Scientist: How does a small helical binder hold a surface where exposed hydrophobic side chains sit among carboxylates? That is the problem posed by this site on 2-amino-4-hydroxy-6-hydroxymethyldihydropteridine pyrophosphokinase from Oceanospirillales.

The target sequence is MTQYALLGLGSNVDPEQHIAAMVSALSERFGQLWISSVTRTHPVGVENADDFLNVVVGIQTSMNGRELKAWTKQQEKLLGRDHANPMEHRRACVADMDILALWNGKDSLVDASEFVNEPFFLPLADEALDLMGKEDAELVETFSASPVDDRVSLSLQDGSSFGLSPMQILR

The 64-residue starting binder is RERREIARRLKRALFRLFIEQMAAVRARAAAAGGDDGEEAEEEMERIEKTFLENWREIDARARQ

In silico complex, binder last:
Amino acid sequence: MTQYALLGLGSNVDPEQHIAAMVSALSERFGQLWISSVTRTHPVGVENADDFLNVVVGIQTSMNGRELKAWTKQQEKLLGRDHANPMEHRRACVADMDILALWNGKDSLVDASEFVNEPFFLPLADEALDLMGKEDAELVETFSASPVDDRVSLSLQDGSSFGLSPMQILR
Amino acid sequence: RERREIARRLKRALFRLFIEQMAAVRARAAAAGGDDGEEAEEEMERIEKTFLENWREIDARARQ
Repeated sequence: MTQYALLGLGSNVDPEQHIAAMVSALSERFGQLWISSVTRTHPVGVENADDFLNVVVGIQTSMNGRELKAWTKQQEKLLGRDHANPMEHRRACVADMDILALWNGKDSLVDASEFVNEPFFLPLADEALDLMGKEDAELVETFSASPVDDRVSLSLQDGSSFGLSPMQILR
Repeated sequence: RERREIARRLKRALFRLFIEQMAAVRARAAAAGGDDGEEAEEEMERIEKTFLENWREIDARARQ
């Protein structure tokens, strides 16, 4: 049975490099990605922390929740996250790859707000779900021209770019 | 389609307000010398809860 997931990606340590590395790892492992715009946010409740880059990525997978969680933790570890020190991670997050939602069937989710409780991921999750539902490009462009002005363009090693608008990557 | 576009506009405005509210709480905490961290954290939690409730309401109305 085909499963779908939304993953929330975040970093505030060399975030352009680390977000791009996570997206590349996802593309290599899962092939097709539905990627939200990338936004810059100031972390809440953590003094002296640098700004985050955030993105939500949709994937299609045969992994169950336990398998996907193990895989995401391994990716964080490969990029340098020390899971034994969560307090330092809140200040200096090298790589954060969180499972926001996991569901069966392409059309089973209607609204990101039913699954996503992280305010900074919520608009990005909407973007990714709209892409996965094969929404009109004009609707996505309308949302991507939104007042969230801190969108960021990032580059993958093959020269392609993402982040200024939601988009699909197919490998 | 039209309802989804209206919902997106409302969500955009709601998110902008959320960002402004969080920034205002941070500014007030800084002006108070930073010793009201517990009160600021409680206010931010209320702002987050209200944001999520309003976002969900926009989605619910769009489905009608």

Colleague: All structures and outcomes here are computed, not measured, with each change judged from a predicted interface. The binder meets the target with two helices, and mutations always refer to the binder.

Scientist: Does the design with R26I, F51M and L52Y show enhanced affinity over the start?

Colleague: No, predicted affinity is greatly diminished. In the start, R26 on helix 1 rests against target H42, while F51 and L52 on helix 2 meet target P119 and N117. The variant has no reliable placement, so its contacts are unknown. Losing a flat ring against proline may contribute.

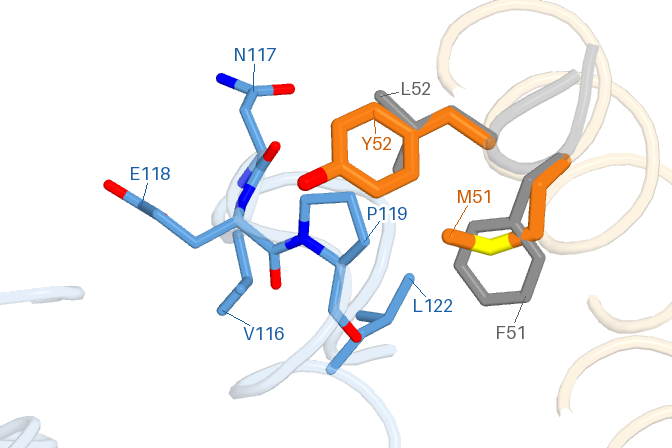
L52Y and F51M overlaid on the earlier pose near target N117 and P119, with old side chains gray, new ones orange and target residues blue. Dashes in these pictures mark polar contacts in a single prediction; the discussion ignores those that don't recur across predictions.

Scientist: Is the effect of F18L, E48Q, F51W and R56S positive, negative or null?

Colleague: Strongly negative in the prediction, with no dependable pose. Binder F18, E48 and F51 surround target P119, and R56 hydrogen-bonds to target N117 and the S113 backbone. Reshaping that cluster could spoil its fit, and serine probably lacks arginine's reach.

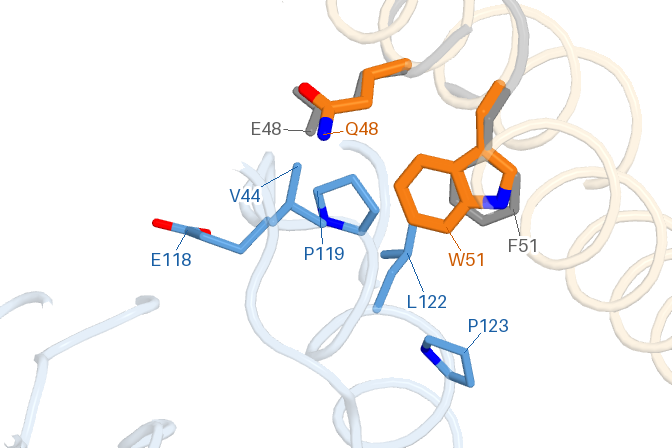
E48Q and F51W overlaid on the earlier pose near target V44, P119 and L122.

Scientist: What is your verdict on F15Y, D35R and W55M: help, hindrance or neither?

Colleague: A predicted help, and this becomes the running best. The pose shifts. Position 15 keeps target P123 but trades F120 and V148 for A145 and P147. M55 keeps target L122, giving up tryptophan's contacts with P123 and D126, and loop residue 35 has no steady partner either way. Binder L52 gains target P119, while R16 loses P147 and R56 loses N117. A slimmer, flexible methionine may let the helices settle differently, though no mutation is tested alone.

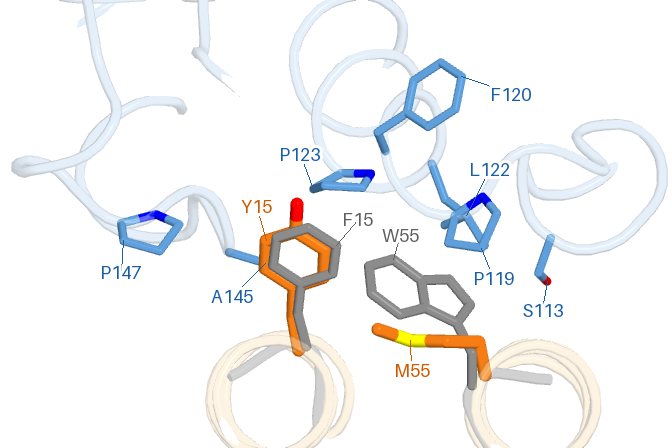
F15Y and W55M among target L122, P123, A145 and P147.

Scientist: Do R12K, E41K, R56K and D59E enhance affinity over the running best?

Colleague: No, modelled affinity falls sharply, and the pose is uncertain. R12 donates hydrogen bonds to the target backbone at T142 and S144, R56 and D59 bond to target S113, and E41 touches target G45. Apart from E41K, the mutations preserve charge, so side-chain geometry may matter too.

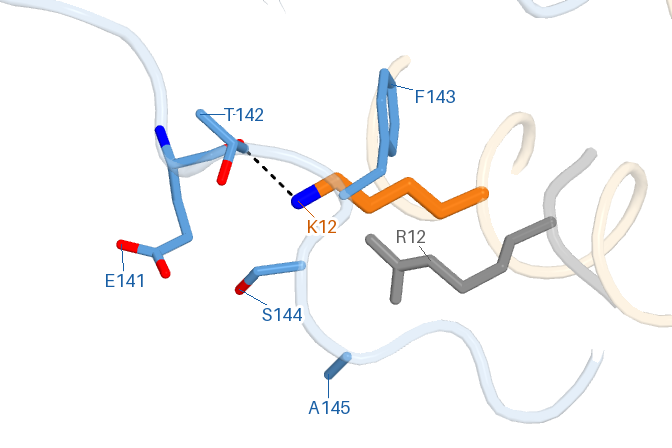
R12K beside target T142, S144 and A145.

Scientist: Which way do R8K, F18Y, M44R and R63A move affinity?

Colleague: Far down, by prediction, and the binder sits differently. Position 8 abandons target D130 and F143 for a salt bridge with E114. A63 loses arginine's bridges to target D111 and E114. Y18 still meets target P119, and R44 adds H42 to its V44 contact. The lost salt bridges may have been setting the orientation.

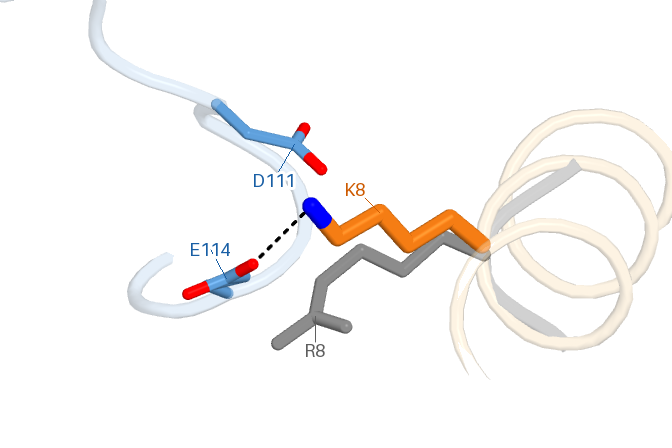
R8K near target D111 and E114, with the old binder overlaid on the new pose.

Scientist: Would R4M, K11H, R12F and E41F help or hinder?

Colleague: They are expected to hinder badly, leaving no trustworthy pose. R4 and K11 pair with target D111 and D126, and neither methionine nor a mostly neutral histidine supplies that charge. The phenylalanines replace polar side chains facing the target's T142 to A145 stretch and G45.

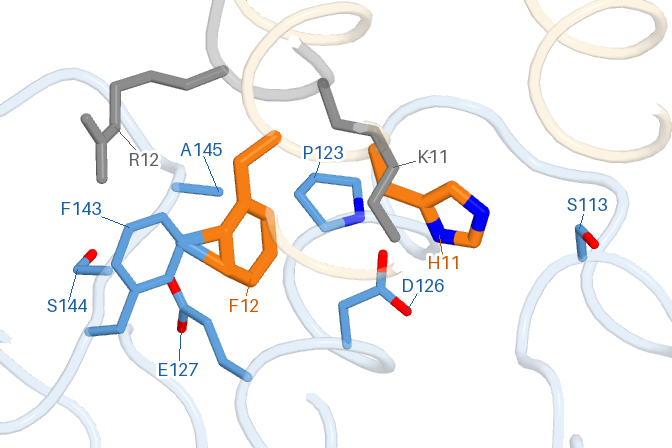
R12F and K11H near target D126, S144 and A145.

Scientist: Is affinity enhanced with E5T, R12Q, E48D and L52M?

Colleague: No, it is computed to be much diminished. T5 loses target F143, and Q12 only grazes target S144, without arginine's backbone bonds. The shorter D48 keeps target P119 but loses V44, as does binder M22 lose its V44 contact. M52 adds target L122, which apparently cannot compensate for those thinner edges.

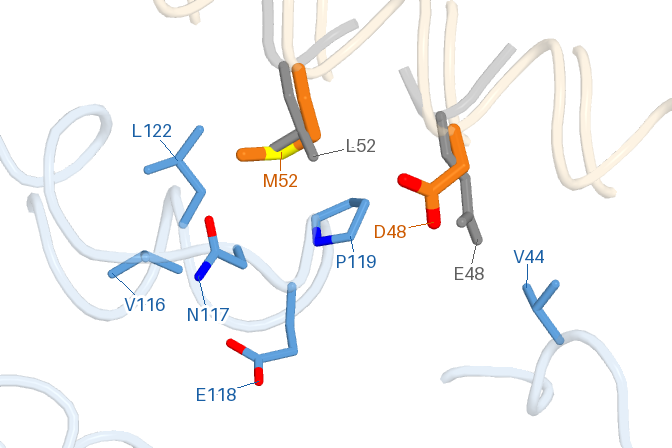
L52M and E48D near target V44, N117, P119 and L122.

Scientist: Positive, negative or null for R4L, R8K and R63I?

Colleague: Heavily negative in the model, with no settled placement. These arginines form salt bridges: R4 with target D111, R8 with D130, and R63 with D111 and E114. Leucine and isoleucine cannot pair with acids, and lysine lacks arginine's flat, broad bonding group.

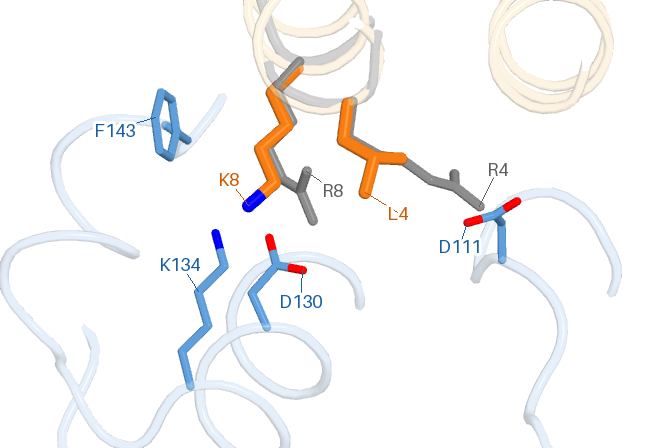
R8K and R4L overlaid on the earlier pose near target D111, D130 and F143.

Scientist: Your verdict on R4M, M55E and R63A?

Colleague: A major predicted hindrance, and the binder cannot be placed with confidence. Both arginine partners of target D111 disappear. M55E also introduces a carboxylate where methionine covers target L122, probably a poor match for a hydrophobic patch.

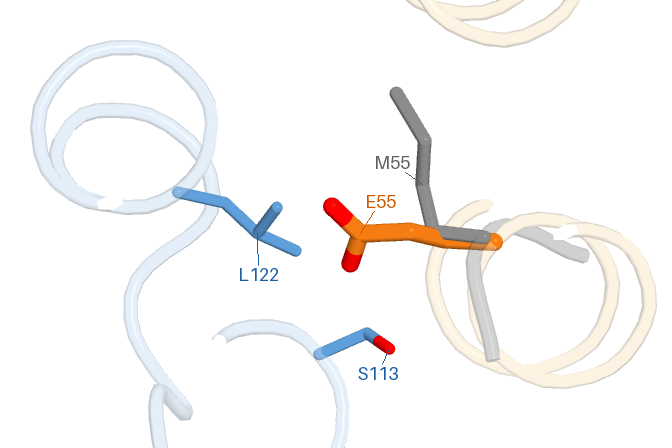
M55E overlaid on the earlier pose near target S113 and L122.

Scientist: Does the R4M, E41A and R63L design improve on the running best?

Colleague: No, expected affinity drops steeply, again without a credible pose. M55 is intact this time, and E41A shortens a side chain touching target G45. The shared loss of R4 and R63 points toward their salt bridges, without separating the two.

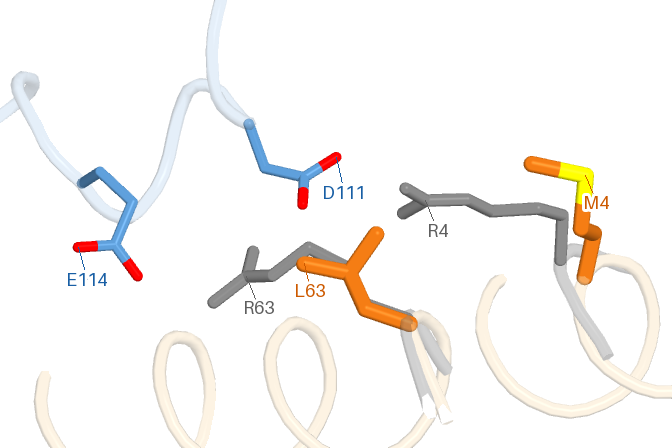
R63L and R4M overlaid on the earlier pose near target D111 and E114.

Scientist: What is the effect of R12K, M22K, E48Y and D59T?

Colleague: Very negative, as predicted, with a shifted pose. K12 moves its backbone bond to target E141. K22 leaves hydrophobic target V44 and just brushes D149, T59 loses the hydrogen bond to target S113, and Y48 retains V44 and P119. Binder E41 and E45 gain contacts, but R8, Y15 and R26 lose target F143, P147 and H42, suggesting that helix 1 is less well seated.

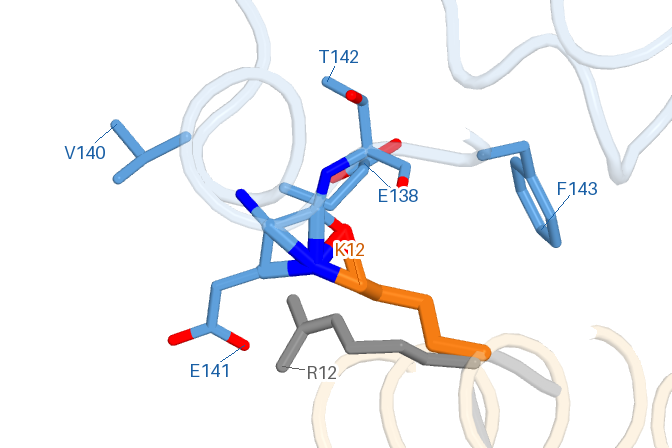
R12K near target E141 and F143, with the old binder overlaid on the new pose.

Scientist: Are R9L, A30E, M44A and T50S a help, a hindrance or neither?

Colleague: A help in the prediction, and they carry forward into the running best. R9 has no steady partner, whereas L9 lies against target F143, a natural pairing of aliphatic and aromatic surfaces. A44 still touches target V44 despite its size. Positions 30 and 50 stay clear of the target. The leucine contact is a plausible explanation, but it is not isolated.

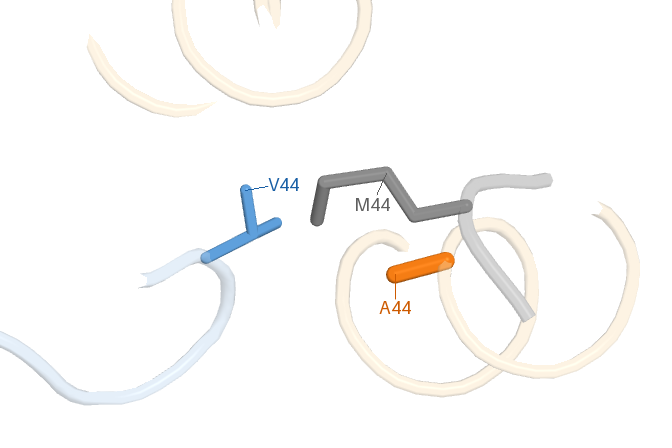
M44A beside target V44.

Scientist: Do M55Q, R56N and D59Y give enhanced affinity?

Colleague: No, predicted affinity is far lower, in a different pose. Q55 leaves target L122 to bond with the N117 backbone, and Y59 also bonds to N117. N56 has no steady partner. Helix 2 thus loses a hydrophobic contact and its bonds to target S113, which the new ones seem unable to replace.

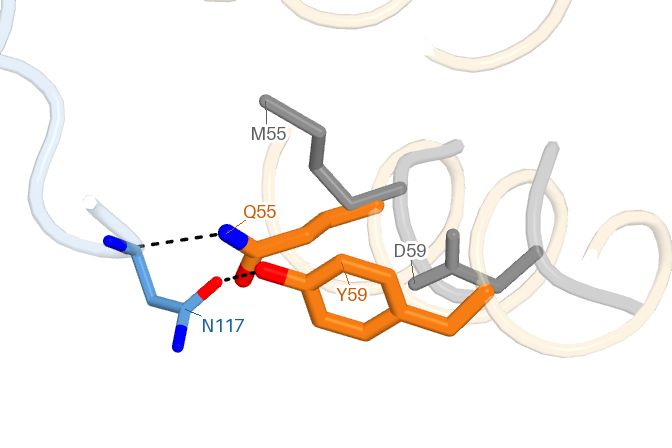
D59Y and M55Q near target N117, with the old binder overlaid on the new pose.

Scientist: Do L9M, F18M, M22L and R56L come out positive, negative or null?

Colleague: Deeply negative in the computation, with the pose unresolved. The first three stay hydrophobic but change shape against target F143, P119 and F120, and V44, respectively. L56 cannot donate arginine's side-chain hydrogen bond to the target S113 backbone. Any of these could be responsible.

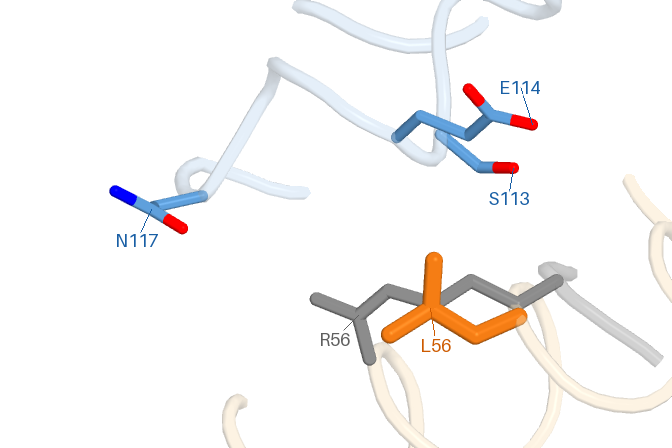
R56L near target S113, E114 and N117.

Scientist: How do you judge R4M, E5D, F18A and E41D?

Colleague: A large modelled hindrance, with no convincing placement. In this running best, R4 pairs with target D130 and E41 with target R90, while E5 leans on F143. Shorter aspartates may not reach, M4 has no charge, and A18 removes the ring covering target P119 and F120.

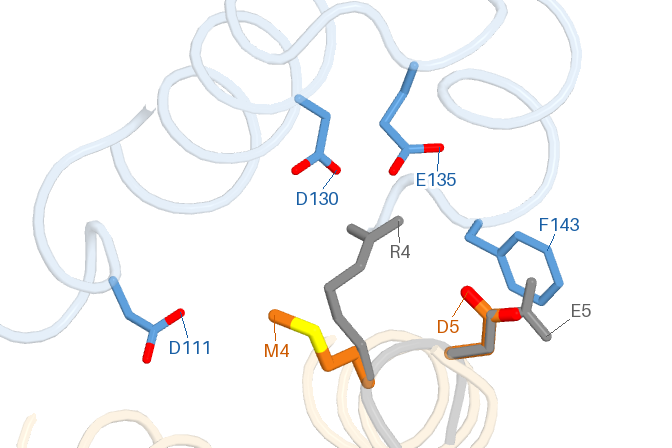
R4M and E5D overlaid on the earlier pose near target D130, E135 and F143.

Scientist: Is affinity enhanced by R1F, L9P, R26S and M55F?

Colleague: No, it is predicted to be severely diminished. Position 1 has no steady contact either way. P9 loses target F143, as does binder R8, and proline may disrupt helix 1. S26 only skims target H42 and V44. F55 reaches target S113, P123 and D126 as well as L122, and binder F51 and R56 gain contacts, though L52 loses target N117. Extra contacts on helix 2 do not rescue this design.

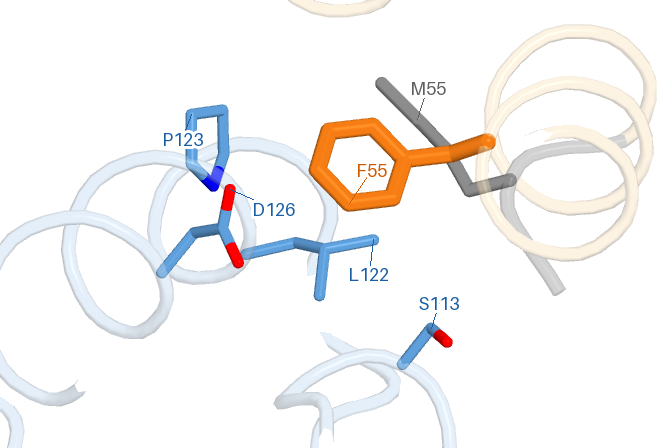
M55F among target S113, L122, P123 and D126.

Scientist: What effect do R4F, E5A, M22P and E41D have?

Colleague: A strongly negative one, by prediction, and no pose is dependable. F4 cannot bridge to target D130, A5 offers less surface to F143, and D41 may fall short of R90. Proline replaces the methionine touching target V44 and could also kink helix 1.

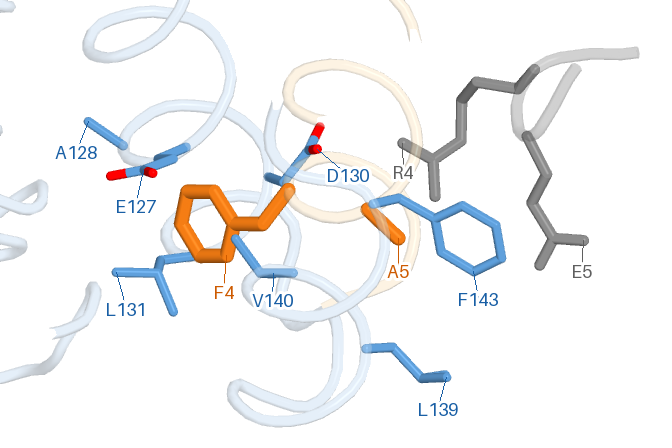
R4F and E5A overlaid on the earlier pose near target D130 and F143.

Scientist: Help, hindrance or neither for E2T, R12A, I19L and E53R?

Colleague: A computed help, giving a new running best. L19 keeps target F120 and adds P147, perhaps because leucine branches farther from the backbone. A12 keeps target A145 while losing the backbone bonds to T142 and S144. Those bonds are therefore dispensable here, and the earlier setbacks with mutations at 12 may have other causes. Positions 2 and 53 have no steady partners, and credit remains shared.

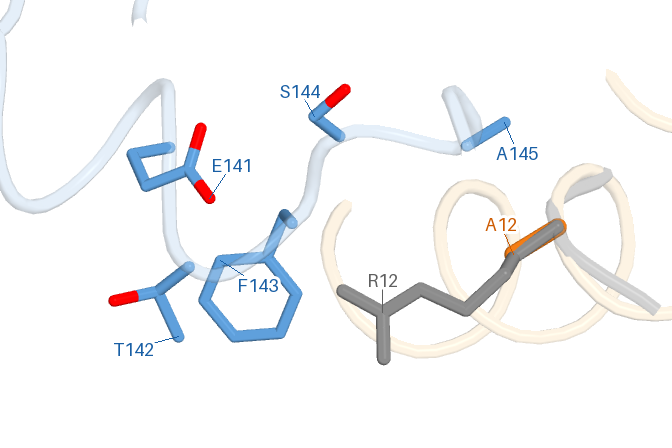
R12A beside target T142, S144 and A145.

Scientist: Does the design with R4Q, E5F and R56I show enhanced affinity?

Colleague: No, expected affinity is much diminished, and the placement is unreliable. R4 bridges target D130 and E135, which neutral glutamine cannot do, and isoleucine cannot reproduce R56's bond to the target S113 backbone. Whether F5 could improve on glutamate against target F143 remains unknown.

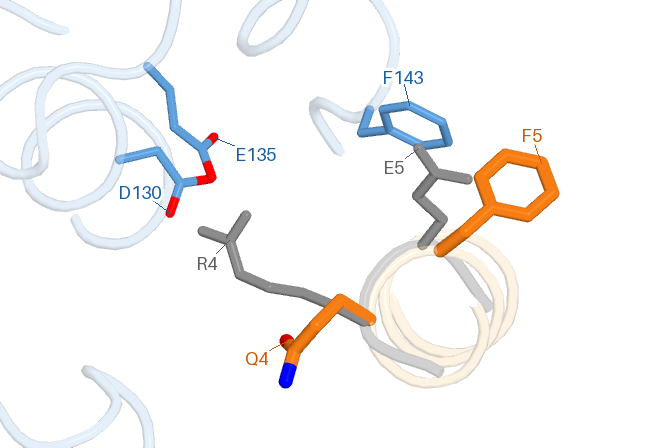
E5F and R4Q overlaid on the earlier pose near target D130, E135 and F143.

Scientist: Which design is best overall?

Colleague: The one combining F15Y, D35R and W55M with R9L, A30E, M44A and T50S, and then E2T, R12A, I19L and E53R. It is predicted to bind far better than the start, with a confidently modelled interface.

Its sequence is RTRREIARLLKAALYRLFLEQMAAVRARAEAAGGRDGEEAEEEAERIEKSFLRNMREIDARARQ

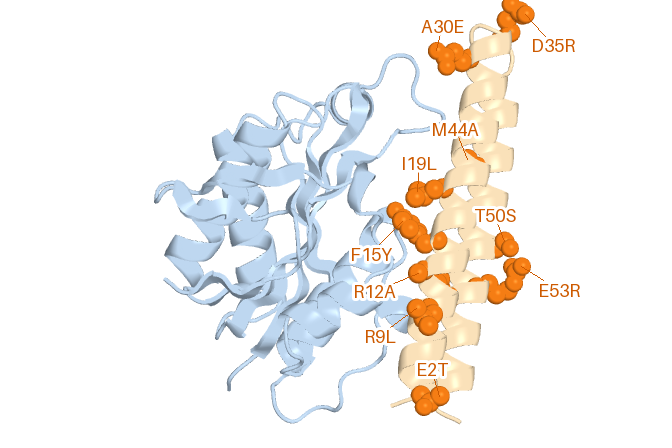
The final complex, with the target pale blue, the binder pale orange and side chains that differ from the start as orange spheres.

Scientist: So what does this target want from a binder?

Colleague: The predictions favor a hydrophobic center bordered by positive charge. Binder F18, F51, L52 and M55 cover the target's P119 to L122 patch, Y15 and L19 reach P147, L9 meets F143, and M22 meets V44. Alanine suffices at 12 and 44. Around these, binder R4, R8 and K11 pair with target D126, D130 and E135, and R63 pairs with D111 and E114. Binder R56 and D59 hydrogen-bond to target S113.

The predictions argue against replacing R4, R8, R56 or R63, removing the phenylalanine at 18, putting charged or polar groups at 22 or 55, and introducing proline into helix 1. Because every design combines mutations, these are inferred preferences, best supported at R4, R56, R63 and F18, where varied replacements all accompany large predicted losses.